Interviewer: The target is a tail assembly chaperone: MANPIKGEIAFDADGTPYKLVFDFNAIVAIEEEFDIKMEDLGEVMGAKASSFRKVFQIGLQRFHDDVTEEEAGDIITAVGTAEASQLITRAFQASFPATEAGNTNARPQKAKGRRTG

The starting nanobody, numbered sequentially like the target, is: QVQLVESGGGVVQTGDSLMLSCTVSGHTSGIIIMGWFRQTPRKQREFVAAISTLIKLLIYGNSVKGRFTVSRDNAKNMVYLRMNSLKPEDTAVYFCAVDTGRSTSTTINDVDYYWGQGTQVTVSS

Structure prediction before any mutation:
Amino acid sequence: MANPIKGEIAFDADGTPYKLVFDFNAIVAIEEEFDIKMEDLGEVMGAKASSFRKVFQIGLQRFHDDVTEEEAGDIITAVGTAEASQLITRAFQASFPATEAGNTNARPQKAKGRRTG
Amino acid sequence: QVQLVESGGGVVQTGDSLMLSCTVSGHTSGIIIMGWFRQTPRKQREFVAAISTLIKLLIYGNSVKGRFTVSRDNAKNMVYLRMNSLKPEDTAVYFCAVDTGRSTSTTINDVDYYWGQGTQVTVSS
């Protein structure tokens, strides 16, 4: 199965299965926590490890509402920071695909995007 | 369906800086990560740096954190790697890579990337 139907991303950390998802409530929680626009989230996460950890915890809340910030940090350590960043990226993209017309001509005159290259 | 062209490689001295560029063309909708890998003299491909397209998260391999900076130009579909404080161990072929989510793997080295042809960086001692 290549398709996370609800934008969830499954992974294992030290033999424990987890699911990461950034649903609408997760987005609200992020905006309330950081008071930023979503396109600026990467800068906030990159600036402070605590911000990175908090975003990861928020992404776990839908399926793992008992995971604390410290436990989220332990999970990040177990998978590695680069891998955790990949998981977050995949989960965001799965919840917010670039267009509803990814492989179709949903906008007839612009489905291929009159952009060259 | 995605084409990647790297440029900017060359021969430099220890301590120098260098900037690599990658132009991404073709069907670029759906790209979720743009970044760089390298193949070192030890013959093992190593993740270097990447940037997510939606939230602009910067991702760095441990060996380059603090010395290298990844960035992108959204309007031009370009991704850059600025390499500072270069060392002989940074000598490698550097590959541009993009992730479109076509594999289910989330392990950074196991993702099914589209790859560029590579550009050589050589750092003389």

Designer: All structures and binding changes here come from computer predictions, not lab measurements.

Interviewer: I'm deciding whether to order the binder's I33Q variant, with its mutation in CDR1. How does it compare with the starting design?

Designer: It is predicted to bind better, so it becomes the baseline. Isoleucine rests against target T89, whereas glutamine's amide hydrogen-bonds to target Q86, suggesting that a polar side chain suits this spot. Binder T106 also gains a backbone hydrogen bond to Q86, and binder I108 meets target A82.

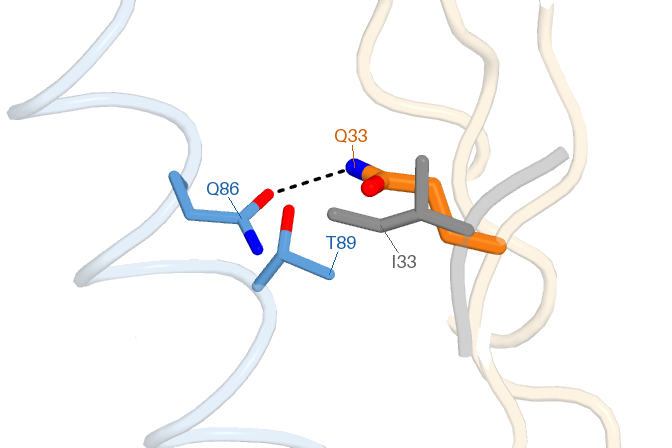
I33Q beside target Q86 and T89, with the old side chain gray, the new one orange and target residues blue. The close-ups each come from a single predicted structure, whose polar contacts are dashed; the text counts only contacts that most of the models share.

Interviewer: True or false: I59F, in CDR2, weakens binding.

Designer: False; predicted binding improves, and the mutation is kept. Isoleucine lies against target A82 and S85, and phenylalanine extends that contact to Q86. Its broad ring probably covers this helical surface more fully. Binder Q33 also settles against target T89.

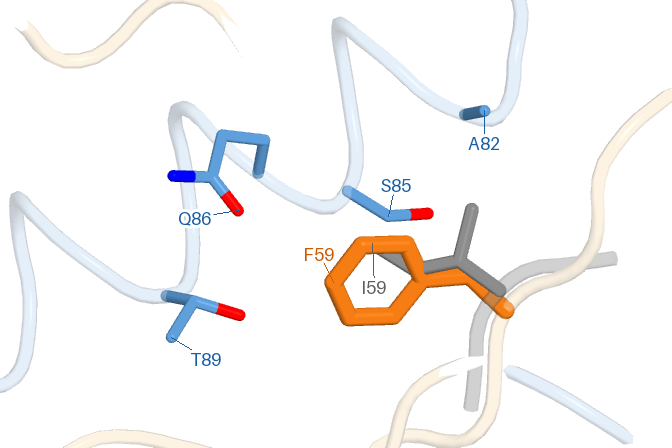
I59F with target A82, S85, Q86 and T89.

Interviewer: Is S29H, in CDR1, expected to increase affinity?

Designer: No real change is expected, so the baseline stays. Serine grazes target T99, while histidine makes a backbone-to-backbone hydrogen bond with target A101, without evident benefit.

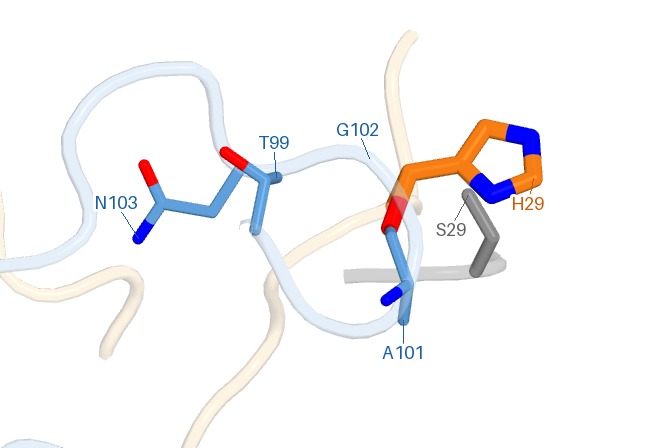
S29H with target T99, A101, G102 and N103.

Interviewer: How does H27Y, in the same loop, change affinity?

Designer: It leaves predicted affinity about the same, and H27 stays. Histidine only brushes target E100, and tyrosine finds no lasting contact, so there seems little to lose.

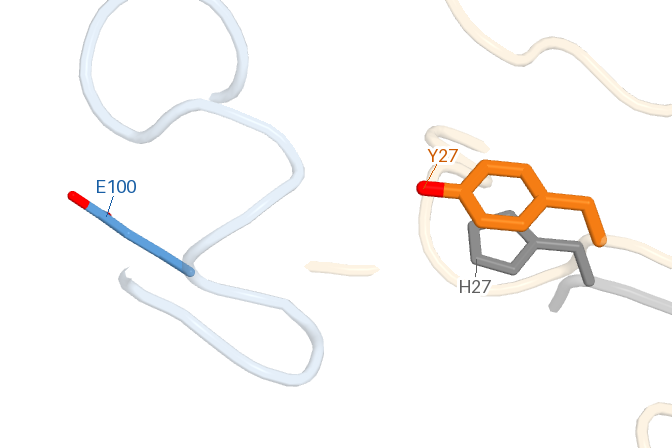
H27Y with target E100.

Interviewer: Does S105H, in CDR3, reduce affinity?

Designer: No, predicted affinity holds, and the baseline is unchanged. Both residues make a backbone hydrogen bond to target R90, which need not depend on the side chain.

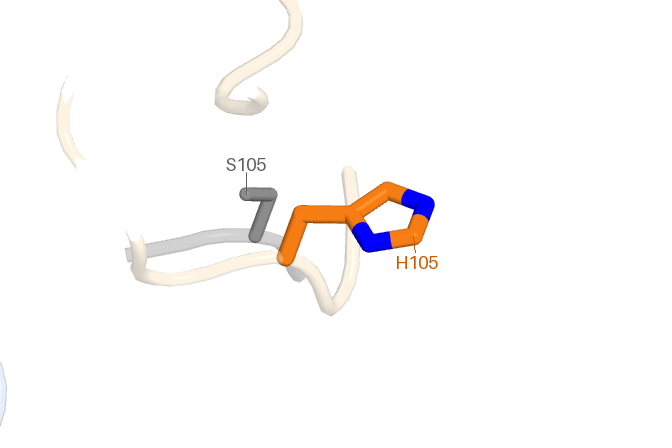
S105H, with no target residue near enough to draw.

Interviewer: What's the likely effect of F59L?

Designer: A large predicted loss, so F59 stays. Leucine keeps target S85 and Q86 but loses A82. Binder Q33 also loses its packing against target T89, and binder T106 its backbone bond to Q86, although binder L57 gains target I88. Being hydrophobic is apparently not enough here; the ring's shape may support neighbouring contacts.

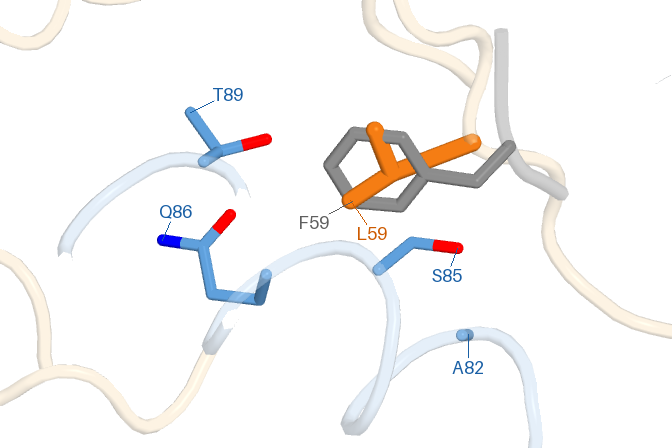
F59L with target A82, S85, Q86 and T89.

Interviewer: Suppose I'm considering ordering the Q33S variant. Does it bind better or worse than the baseline?

Designer: Better, in the prediction, and S33 joins F59 in the baseline. Serine gives up glutamine's hydrogen bond to target Q86 and only skims T89, so the contacts don't explain the gain. Since glutamine beats isoleucine and serine beats glutamine, perhaps this position prefers polarity with little bulk.

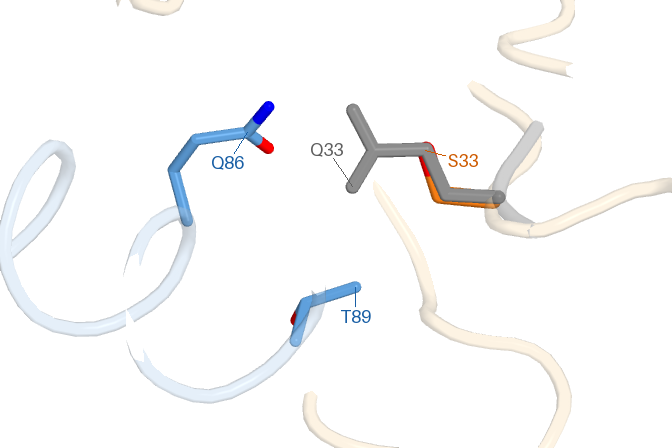
Q33S with target Q86 and T89.

Interviewer: True or false: with V111T, in CDR3, the binder no longer binds as well.

Designer: True; it is predicted to bind far less well, and V111 stays. Valine has only glancing contact with target Q86 and R90, and the variant cannot be placed reliably on the target. Swapping a methyl for a hydroxyl might disturb the loop's own packing, but that is conjecture.

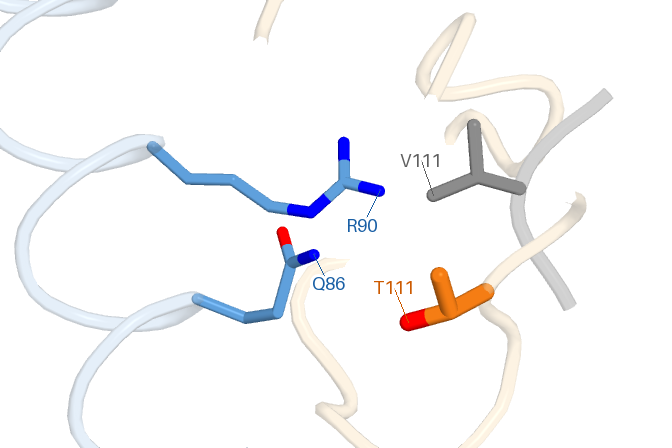
V111T with target Q86 and R90.

Interviewer: Should S103W, also in CDR3, increase affinity?

Designer: No, a large decrease is expected, so it is dropped. Serine scarcely reaches target R90. Tryptophan makes a backbone hydrogen bond to it, but the binder shifts. Binder T106 trades target I9 and R90 for F11 and L87, and loses its backbone bond to Q86. The bulky indole may not fit the earlier arrangement.

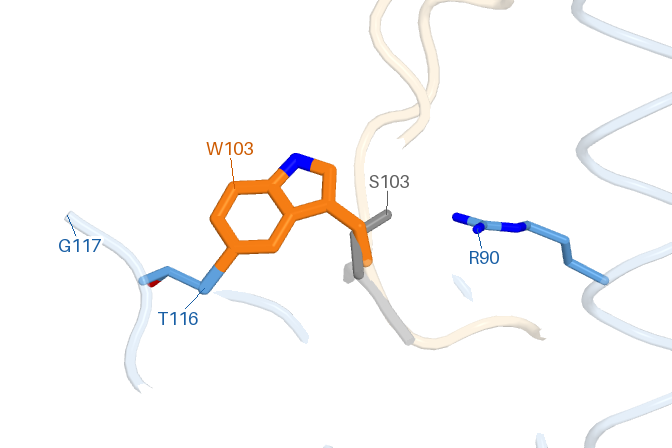
S103W with target R90, T116 and G117, the old binder laid onto the new pose.

Interviewer: What does F59P do to affinity?

Designer: It sharply lowers predicted affinity, so F59 remains. Phenylalanine covers target A82, S85 and Q86, while the proline variant has no dependable binding position. Proline removes the aromatic surface and constrains the backbone, and either could matter.

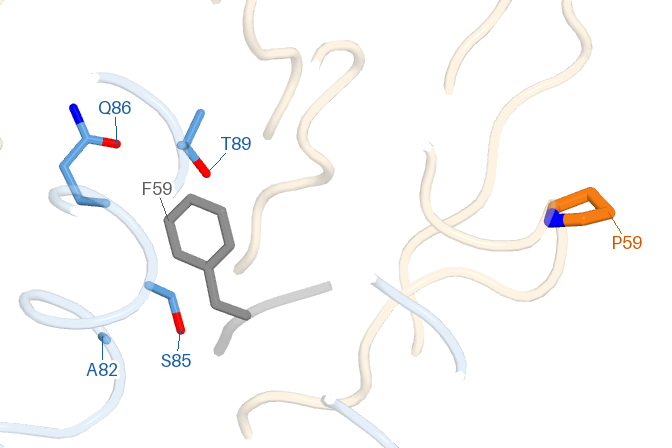
F59P laid onto the earlier design's pose, with target A82, S85, Q86 and T89.

Interviewer: Does T107E, in CDR3, reduce affinity?

Designer: No, modelled affinity stays about level, and T107 is retained. Threonine brushes target E83, and glutamate brushes E83 and Q86. The added charge seems too loosely engaged to count.

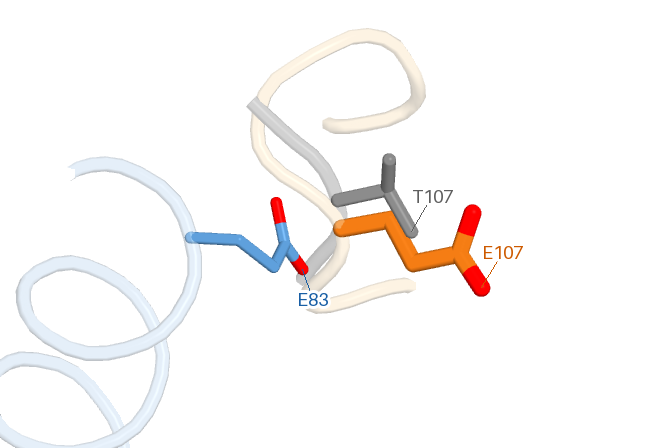
T107E with target E83.

Interviewer: What's the likely effect of S105R?

Designer: No real change is predicted, so S105 stays. Arginine keeps the backbone hydrogen bond to target R90, just as histidine does. That three such different residues fare alike suggests the main chain does the work.

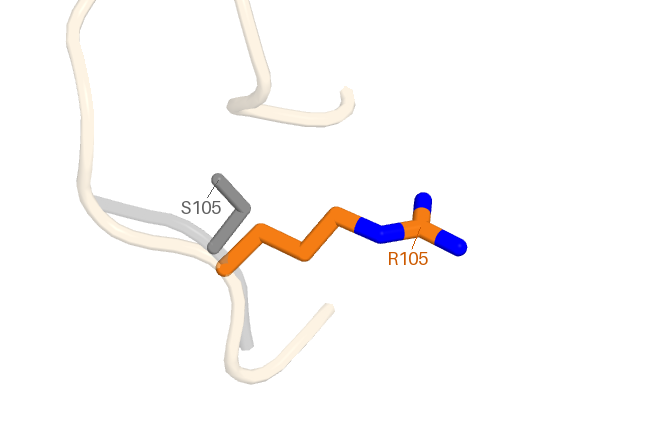
S105R, with no target residue close enough to show.

Interviewer: Would the neighbouring T106H variant bind more or less tightly than the baseline?

Designer: Neither; it is predicted to be about the same, and the baseline stands. Histidine preserves threonine's contact with target I9 and its backbone bond to Q86. Packing against target R90 gives way to a hydrogen bond, apparently an even trade.

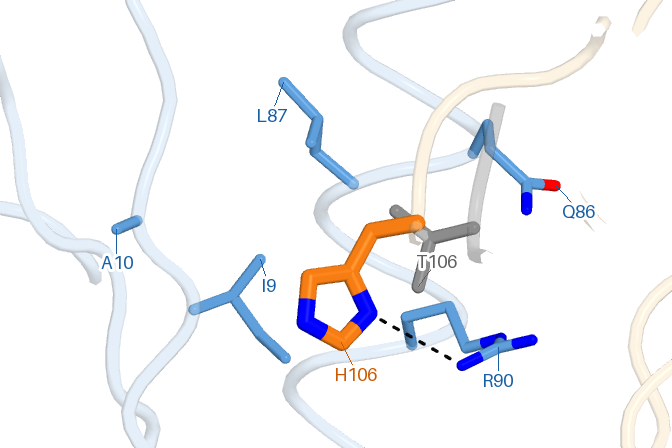
T106H with target I9, A10, Q86, L87 and R90.

Interviewer: True or false: G101Y, in CDR3, weakens binding.

Designer: True, and by a wide margin in the prediction, so G101 stays. Glycine just grazes target R90. Tyrosine lies against target A94, and the binder moves. Binder I32 gains target T89, but F59 loses target A82, S105 its backbone bond to target R90, and T106 its contact with target I9. The loop may need glycine's small size or flexibility.

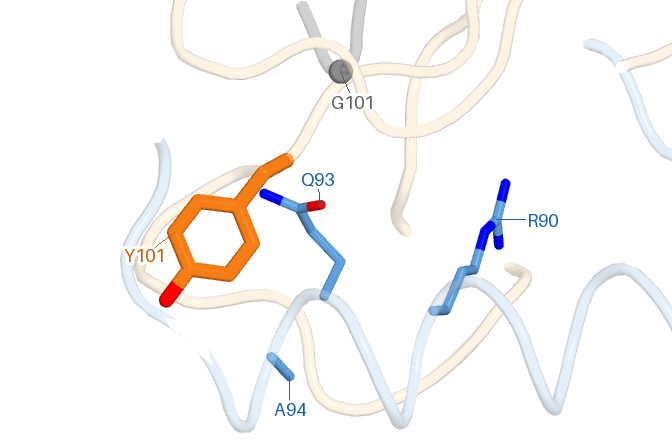
G101Y with target R90, Q93 and A94.

Interviewer: Is S29V expected to raise affinity?

Designer: No, it is expected to stay much the same, and S29 remains. In this baseline serine skims target A98, while valine has no consistent partner. Binder L54 gains contact with target Q93, to no clear effect.

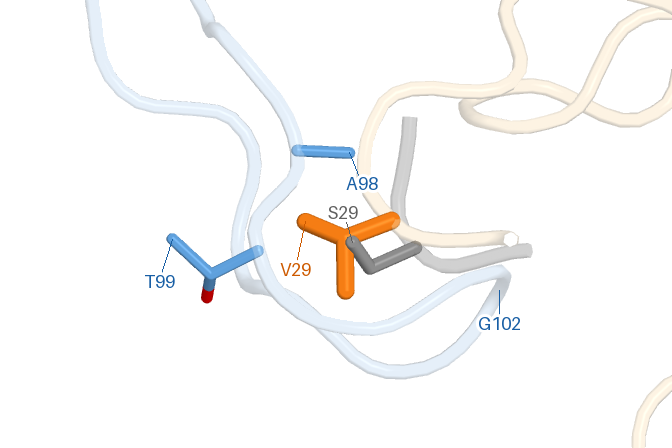
S29V with target A98, T99 and G102.

Interviewer: How does L54I, in CDR2, change affinity?

Designer: It lowers predicted affinity, so L54 stays. Leucine nestles against target F92 and F96. Isoleucine keeps F92 but exchanges F96 for the polar Q93. Branching nearer the backbone probably suits the aromatic pair less well, and a new hydrogen bond from binder S52 to target T89 doesn't compensate.

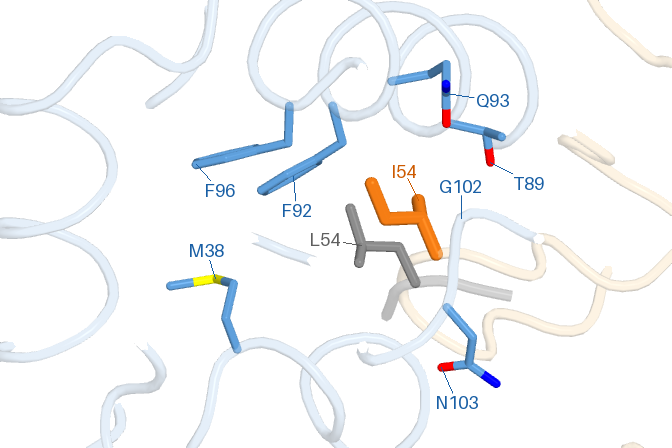
L54I with target residues including T89, F92, Q93 and F96.

Interviewer: Which design comes out best overall?

Designer: The one carrying I33S and I59F relative to the start. It is predicted to bind far better, with a confidently modelled interface. Its sequence is: QVQLVESGGGVVQTGDSLMLSCTVSGHTSGIISMGWFRQTPRKQREFVAAISTLIKLLFYGNSVKGRFTVSRDNAKNMVYLRMNSLKPEDTAVYFCAVDTGRSTSTTINDVDYYWGQGTQVTVSS

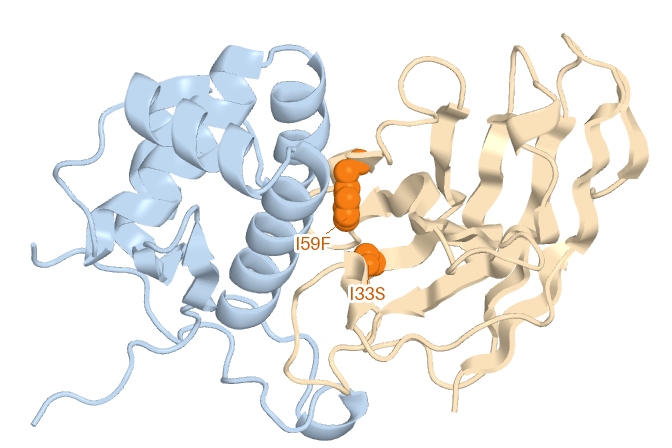
The final complex, with the target pale blue, the binder pale orange and the side chains from I33S and I59F as orange spheres.

Interviewer: So what does this target want from a binder?

Designer: The predictions favor hydrophobic side chains of particular shapes in CDR2. That means an aromatic ring at 59 across target A82, S85 and Q86, and leucine at 54 against target F92 and F96. Binder I55 adds packing against target M38, L41 and F92, and binder L57 against target G42, M45 and S85, though neither is varied here.

In CDR1, small, polar serine fares best at 33, beside I32, which rests on target R90 and Q93. In CDR3, D99 forms a salt bridge with target R90, while S105, T106 and I108 make backbone hydrogen bonds to target R90, Q86 and E83, respectively.

Binder positions 27, 29, 105, 106 and 107 tolerate the mutations tried without benefiting. The predictions argue against bulky aromatics at 101 or 103, leucine or proline at 59, isoleucine at 54 and threonine at 111. As positions 101, 103 and 111 suggest, a residue with little target contact is not necessarily free to change.